Substitutions in a helical minibinder against LptA

The binder covers a patch of β-strands and adjoining loops on LptA, a bacterial lipopolysaccharide export protein, where hydrophobic side chains lie among polar and charged ones. Every structure and every effect on binding described here is predicted by computation rather than measured.

Target sequence: MKLSHLSLFLCLLAPSASWALTSDREQPIYIDSDQQNIDMKSNKVTFTGNVTLKQGSIHITADTLIVFRDAKTGELTELQGYGEPSHFSQKTDDGKTLKGQANTLVYKVKDDKLVMTTNAELHQDDSVIRGKVITYHISSQNLKADGGGKSGERVSTVIQPSQLEQK

Starting binder, 87 residues: LEELERQVRRVTGRLVNLWFREYGVARRKARLRREAAAQGGPSPEIRRRMRALERRYAYLDRLYQRAYRRKERLEAELEEARRRQNQ

Predicted starting complex, target first:
């Protein structure tokens, strides 16, 4: 009676923080920029100049951000970020911060896929992955790094000593 | 010229707001379609909610189309004013 009741209640409160991280995509989207324009024919909105996007723990910065939607349904289809570089960050389900950068970020909503192209880097903890193209699946948190599909291009991975000691 | 540029920025902001509000409705419709599929088809309640969302989308799109025509008119006025200034 003493420990089981209080322990269960406290455990339920702790998951609230983790649950908030997994609900990023349900949060409102906030975009700030110097300029914005809308193109009805191509169903896109363009944000230009010091662009920031926030949705829950998701944070993007870019020089230009373009958002596309399907003409028939109105659903978002793709988001493109351009910068030198553009930046992405998210708090992952394990409570760690994932940070990425690349000159080009393309998020494909249907596939839940973020493609980072040109000078692409992805950082978590003290580990860094670099490549010409890095693909990250936001919901499954799966990563694929690629030198651009050519045999002469390479992928670099740096593993910090602290991570080698984790067993 | 500055006033026309301000008016274009204001109407563009309204269009972007309406554009994302339409997306919000589309997102809710997509959730209802998934709910219907999970239970073997749309119930009368789901069909009723879907029709309400369709009406809301149509209303937002009417506002969007009106604001878009306003933007087109303002942009034409701005272009003409800039031509006169360059002469």
């Amino acid at each position: 009676m003493k420990l089981s009741h209080l322990s269960l209640f406290l455990c339920l409160l702790a998951p609230s923080a983790s649950w908030a991280l997994t609900s990023d995509r349900e949060q409102p989207i906030y975009i700030d920029s110097d300029q914005q324009n809308i193109d009805m024919k191509s169903n896109k909105v363009t944000f230009t100049g010091n662009v920031t996007l926030k949705q829950g723990s998701i944070h993007i910065t870019a020089d230009t951000l373009i958002v596309f939607r399907d003409a028939k349904t109105g659903e978002l289809t793709e988001l493109q970020g351009y910068g030198e570089p553009s930046h992405f960050s998210q708090k992952t389900d394990d409570g760690k911060t994932l940070k990425g950068q690349a000159n080009t970020l393309v998020y494909k909503v249907k596939d839940d896929k973020l493609v980072m192209t040109t000078n692409a880097e992805l950082h978590q903890d003290d580990s860094v992955i670099r490549g010409k193209v890095i693909t990250y699946h936001i919901s499954s948190q799966n990563l694929k790094a690629d030198g651009g599909g050519k045999s002469g291009e390479r992928v670099s991975t740096v593993i910090q000593p602290s991570q080698l000691e984790q067993k | 010229l500055e006033e026309l540029e301000r008016q274009v920025r204001r109407v563009t902001g309204r269009l972007v707001n309406l554009w994302f509000r339409e997306y919000g409705v589309a997102r809710r419709k997509a959730r209802l379609r998934r709910e219907a599929a999970a239970q073997g088809g749309p119930s009368p309640e789901i069909r009723r909610r879907m029709r309400a969302l369709e009406r809301r989308y149509a209303y937002l799109d009417r506002l969007y189309q009106r604001a878009y025509r306003r933007k087109e008119r303002l942009e034409a006025e701005l272009e003409e004013a800039r031509r006169r200034q360059n002469q």

On the binder's first helix, Thr12, Leu15, Val16, Trp19 and Phe20 face the strands, Glu22 pairs with target Arg69, and Tyr23 and Ala26 meet the target loop spanning Gly74 to Leu76. On the second helix, Tyr64 and Tyr68 rest against target Met40. Each mutant is made from and compared with the baseline, the best design so far. Residues belong to the binder unless assigned to the target.

1. Tyr68Met is predicted to be tolerated, with no clear change in rank. Methionine lies against target Met40 as the tyrosine does, suggesting that this contact does not require a ring. The starting design remains the baseline.

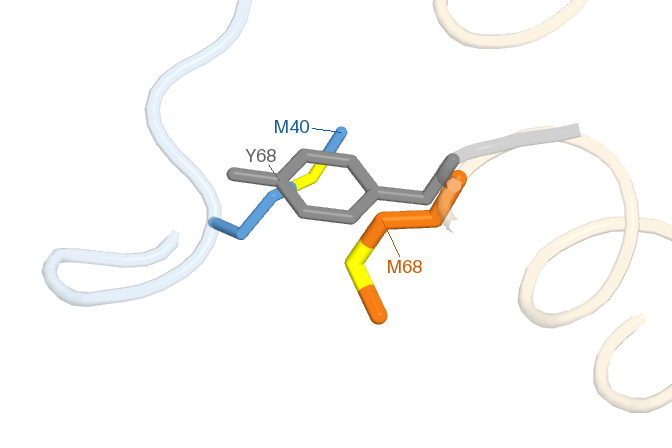
Tyr68Met beside target Met40, with the old side chain in gray, the new one in orange and the target in blue. Throughout, dashed lines are the polar contacts of just the one model drawn; only those that persist from model to model count as bonds in the text.

2. Tyr23Phe with Ala30Lys ranks worse and is dropped. Phe23 keeps the contacts with target Glu75 and Leu76, while Lys30, farther along the first helix, adds a salt bridge to that glutamate. These contacts do not explain the decline.

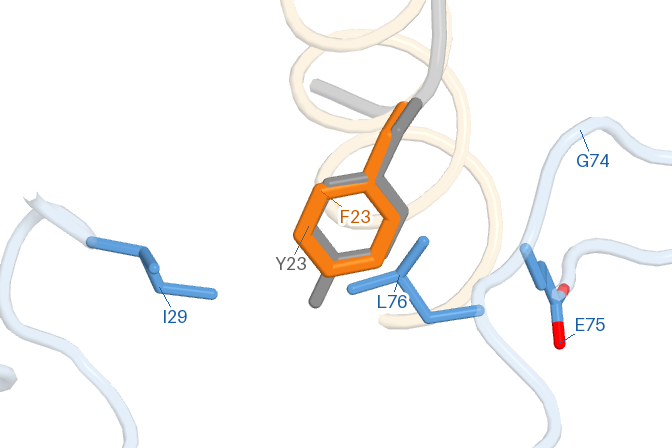
Tyr23Phe with target Ile29, Gly74, Glu75 and Leu76.

3. With Trp19Tyr and Phe20Leu, predicted affinity is far lower. Tyr19 hydrogen-bonds to the target backbone at Asn43, Val67 and Arg69, but loses much of tryptophan's packing, including that on target Ile38 and Leu76. Leu20 no longer reaches target Phe47 and Val67. Reduced hydrophobic coverage is a likely cause, though neither substitution is isolated, and both are discarded.

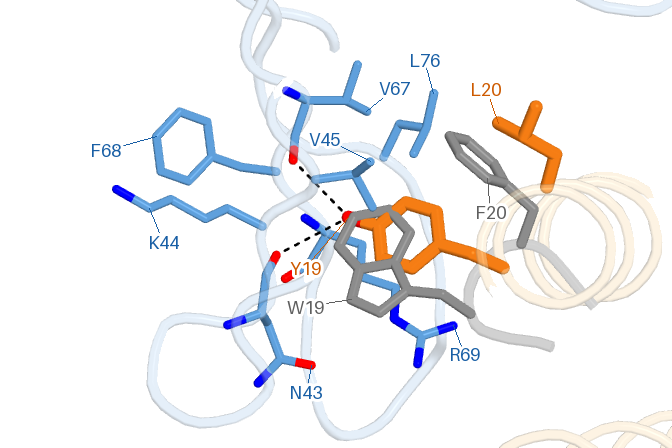
Trp19Tyr and Phe20Leu with target Asn43, Val45, Val67, Arg69 and Leu76.

4. Trp19Phe scores above the baseline and is carried forward. The smaller ring retains target Ile38, Lys44, Val45, Arg69 and Leu76, while giving up target Val67, Phe68 and a hydrogen bond to the Arg69 backbone. A compact, nonpolar ring may fit this largely hydrophobic site more comfortably.

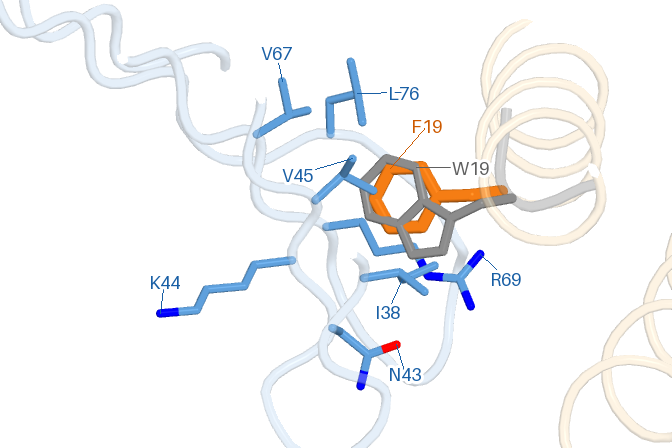
Trp19Phe among target Ile38, Lys44, Val45, Val67, Arg69 and Leu76.

5. Val16His is predicted to be severely damaging and is rejected. Valine sits against target Gln36, Val45 and Phe47, whereas the mutant cannot be placed reliably on LptA. Histidine is plausibly too bulky and polar for this spot.

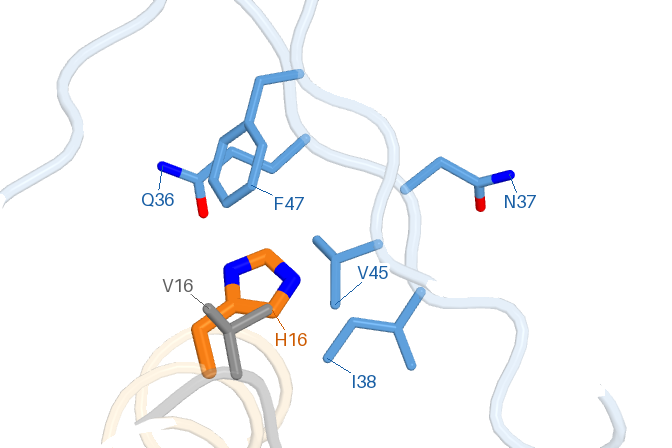
Val16His with target Gln36, Ile38, Val45 and Phe47.

6. The combination of Tyr23Asp, Arg27Lys and Gln65Arg ranks better and becomes the baseline. Asp23 gives up target Glu75 but stays against target Leu76 and gains a hydrogen bond to its backbone, a role that suits a carboxylate. Lys27 loses arginine's hydrogen bond to the backbone of target Arg25 and only grazes the loop. On the second helix, Arg65 reaches target Met40, where glutamine has no stable contact. The gain cannot be assigned to any one substitution.

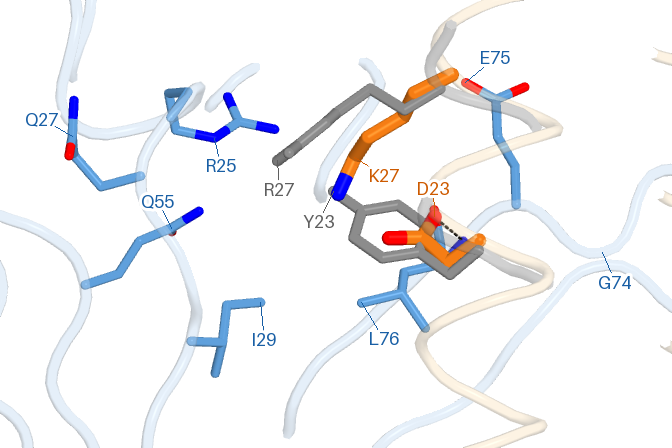
Tyr23Asp and Arg27Lys with target Arg25, Gly74, Glu75 and Leu76.

7. Glu80Ala leaves predicted affinity about the same and is not adopted. Neither side chain at this second-helix position makes lasting contact with LptA, consistent with the neutral result.

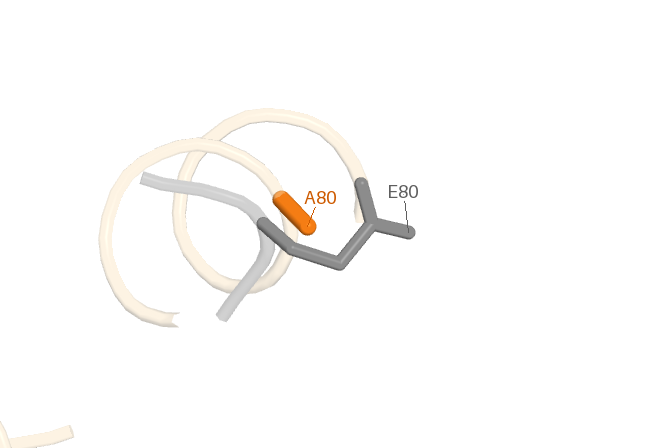
Glu80Ala, with no target residue near enough to draw.

8. Together, Gly13His, Glu22Asp and Tyr64Lys score far below the baseline, which stands. Position 13 still only brushes target Gln36, and Asp22 keeps the salt bridge to target Arg69. Tyr64 lies against target Ile38, Met40 and Arg69 in the baseline; lysine keeps only the methionine contact and brings a positive charge near the arginine. Arg65 also loses target Met40. Repulsion and lost packing are plausible causes, although the shorter acid at 22 may contribute.

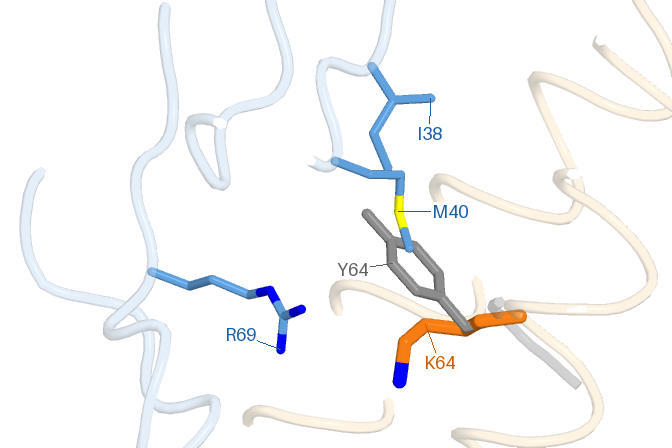
Tyr64Lys with target Ile38, Met40 and Arg69.

9. The mutant carrying Gly13Ala, Glu35Leu and Glu77Arg ranks about level with the baseline and is set aside. Alanine, like glycine, scarcely meets target Gln36, and positions 35 and 77, one on each helix, stay outside the interface.

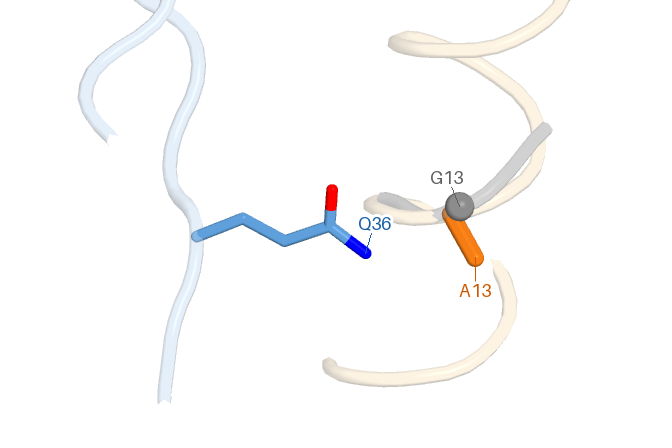
Gly13Ala near target Gln36.

10. Val16Ile with Glu22Asp is markedly inferior by the score and is not kept. Ile16 retains valine's partners and adds target Ile38, and Asp22 still pairs with target Arg69, although Tyr57 loses target Gly74. The contacts offer little explanation for so large a drop. Crowding at 16 or a strained salt bridge is possible; Glu22Asp also occurs in mutant 8, but neither mutant isolates it.

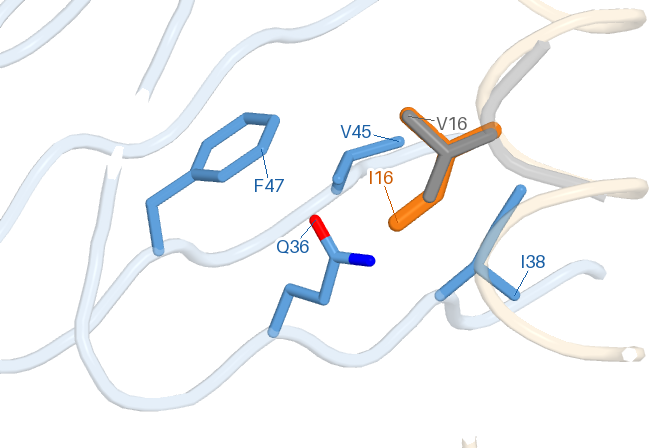
Val16Ile among target Gln36, Ile38, Val45 and Phe47.

11. Ala30Arg with Tyr68Arg is predicted to be tolerated, without displacing the baseline. Arg30 turns a marginal contact with target Glu75 into a salt bridge, and Arg68 stays against target Met40. Other contacts are both gained and lost. As in mutant 2, an added charge pair at position 30 comes with no net improvement.

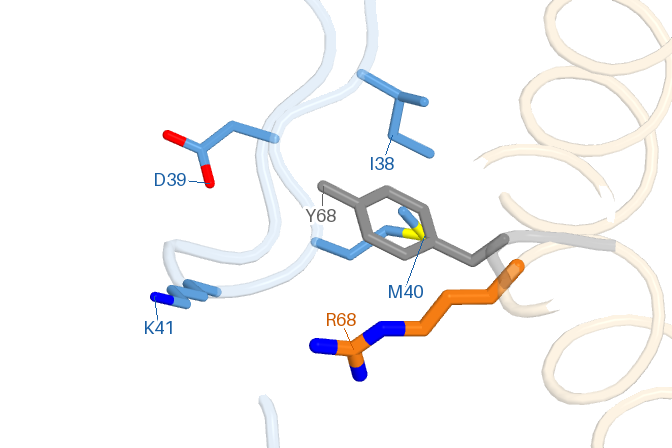
Tyr68Arg with target Ile38, Asp39, Met40 and Lys41.

12. Arg10Glu scores about the same, so arginine stays. This first-helix position has no persistent target partner before or after, which probably explains why reversing its charge matters so little.

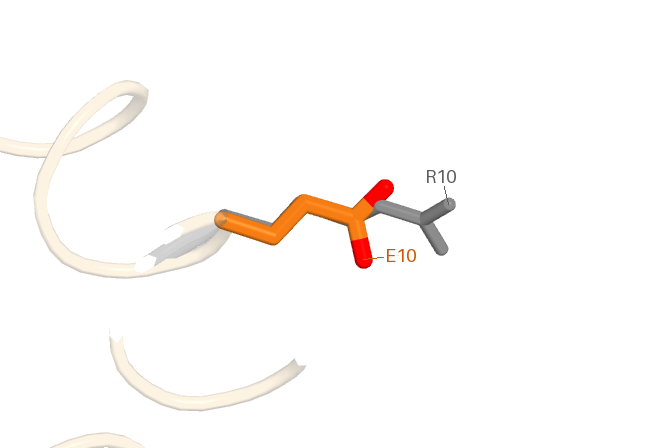
Arg10Glu, with no target residue within drawing range.

13. Predicted affinity is essentially unchanged by Gly13Ala, Lys29Met and Arg65Gln, and none is retained. Position 13 remains at the fringe of target Gln36, position 29 on the first helix has no regular partner, and Gln65 here touches target Met40 as arginine does. The reversal suggests that Arg65 is not the main source of the gain in mutant 6.

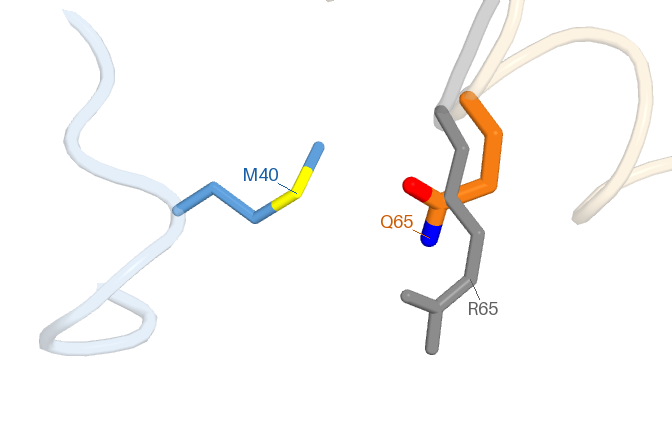
Arg65Gln beside target Met40.

14. Phe19Met ranks far worse, and phenylalanine stays. The baseline ring spans target Ile38, Asn43, Lys44, Val45, Arg69 and Leu76, of which methionine keeps only Val45 and Arg69. Hydrophobicity alone appears insufficient, perhaps because a flexible chain cannot cover the site as a flat ring does.

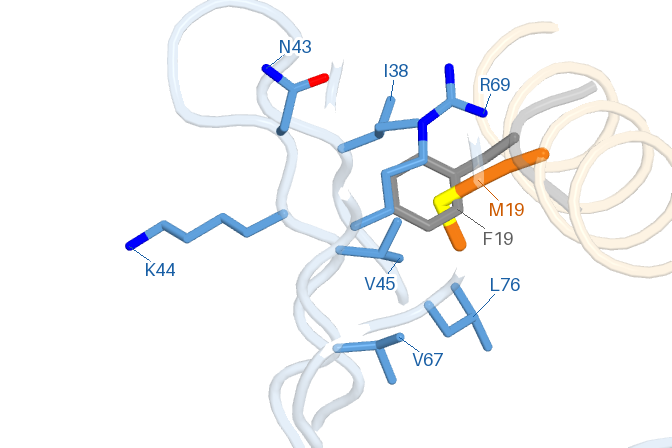
Phe19Met among target Ile38, Asn43, Lys44, Val45, Arg69 and Leu76.

15. Leu15Ala with Glu75Asp is predicted to be advantageous, and both enter the baseline. Ala15 largely withdraws from target Ile38, while Val16 gains that contact and Tyr68 reaches target Asp39. Binder position 75, on the second helix, has no stable target contact in either form. The smaller residue at 15 may let its neighbors settle closer, though its effect is not tested alone.

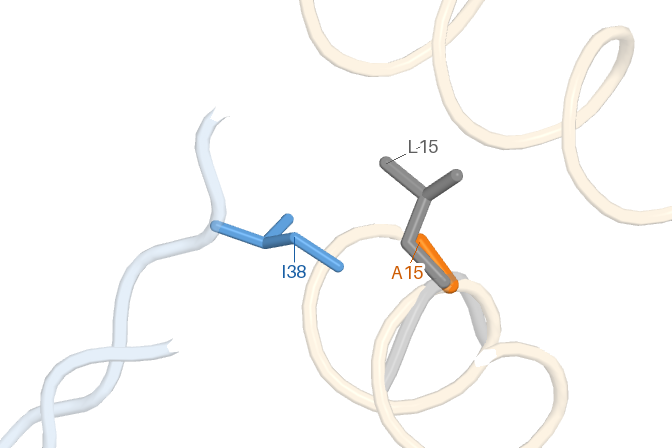
Leu15Ala beside target Ile38.

16. Phe19Asp, Lys27Asn and Tyr64Trp together give much lower predicted affinity and are rejected. No reliable bound arrangement emerges, so the new contacts are unknown. In the baseline, Lys27 is peripheral, while Phe19 and Tyr64 both cover target Ile38. A charge in the hydrophobic site of Phe19 is a likely cause, but the bulkier Trp64 could also interfere.

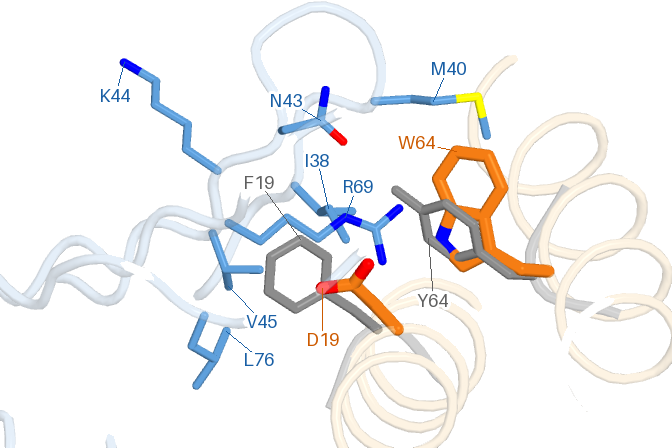
Phe19Asp and Tyr64Trp laid onto the baseline's pose, with target Ile38, Met40, Val45, Arg69 and Leu76.

17. Asp23Pro with Lys71Thr scores far below the baseline and is discarded. Proline lies along the target loop but cannot make aspartate's hydrogen bond to the backbone of target Leu76, and it may distort the first helix. On the second helix, Thr71 loses lysine's hydrogen bond to target Asn37 and its contact with target Ile38. Phe19 and Tyr68 also lose contacts. Either substitution could be responsible.

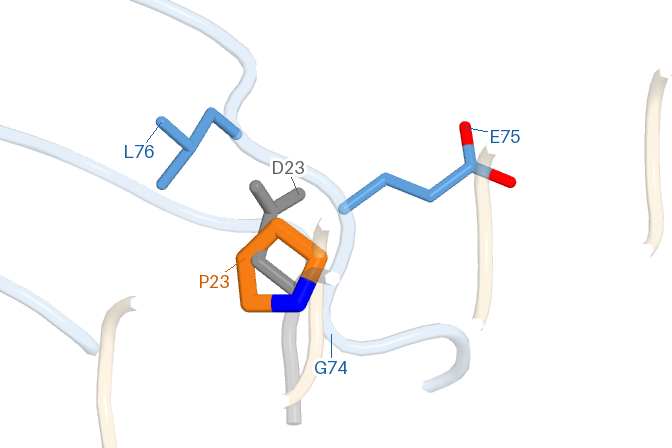
Asp23Pro with target Gly74, Glu75 and Leu76.

The best design overall is mutant 15, which ranks far better than the start and has a confidently predicted interface. It carries Leu15Ala, Trp19Phe, Tyr23Asp, Arg27Lys, Gln65Arg and Glu75Asp.

Final sequence: LEELERQVRRVTGRAVNLFFREDGVAKRKARLRREAAAQGGPSPEIRRRMRALERRYAYLDRLYRRAYRRKERLDAELEEARRRQNQ

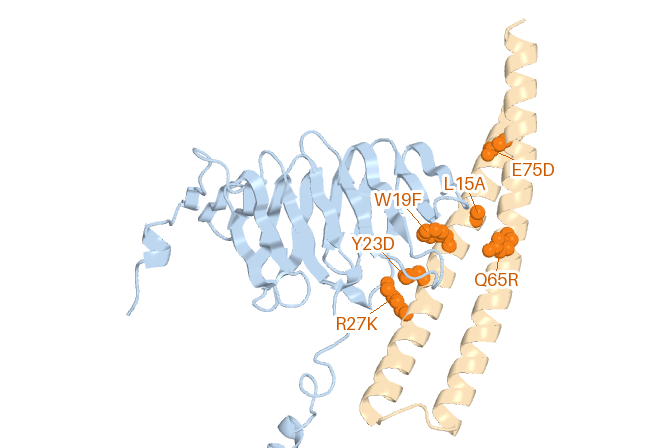
The final complex, with LptA in pale blue, the binder in pale orange and side chains that differ from the start as orange spheres.

Against this surface, the predictions favor a closely fitted hydrophobic center: valine at 16 and phenylalanine at 19 and 20, covering target Ile38, Val45, Phe47, Val67 and Leu76. The evidence is clearest at 19, where single substitutions place phenylalanine above tryptophan and far above methionine. Preferences around this center rest on combined substitutions and are less certain. They include a small residue at 15, glutamate at 22 for target Arg69, aspartate at 23 for the backbone of target Leu76, tyrosine at 64 over target Ile38 and Met40, and lysine at 71 for target Asn37.

Positions 65 and 68 accept other side chains that reach target Met40, and changes confined to positions outside the interface have little predicted effect. The predictions disfavor histidine at 16 and loss of the ring at 19. More tentatively, they argue against polar residues at 19, a larger side chain at 16, leucine at 20, a shorter acid at 22, proline at 23, and a positive charge at 64 beside target Arg69.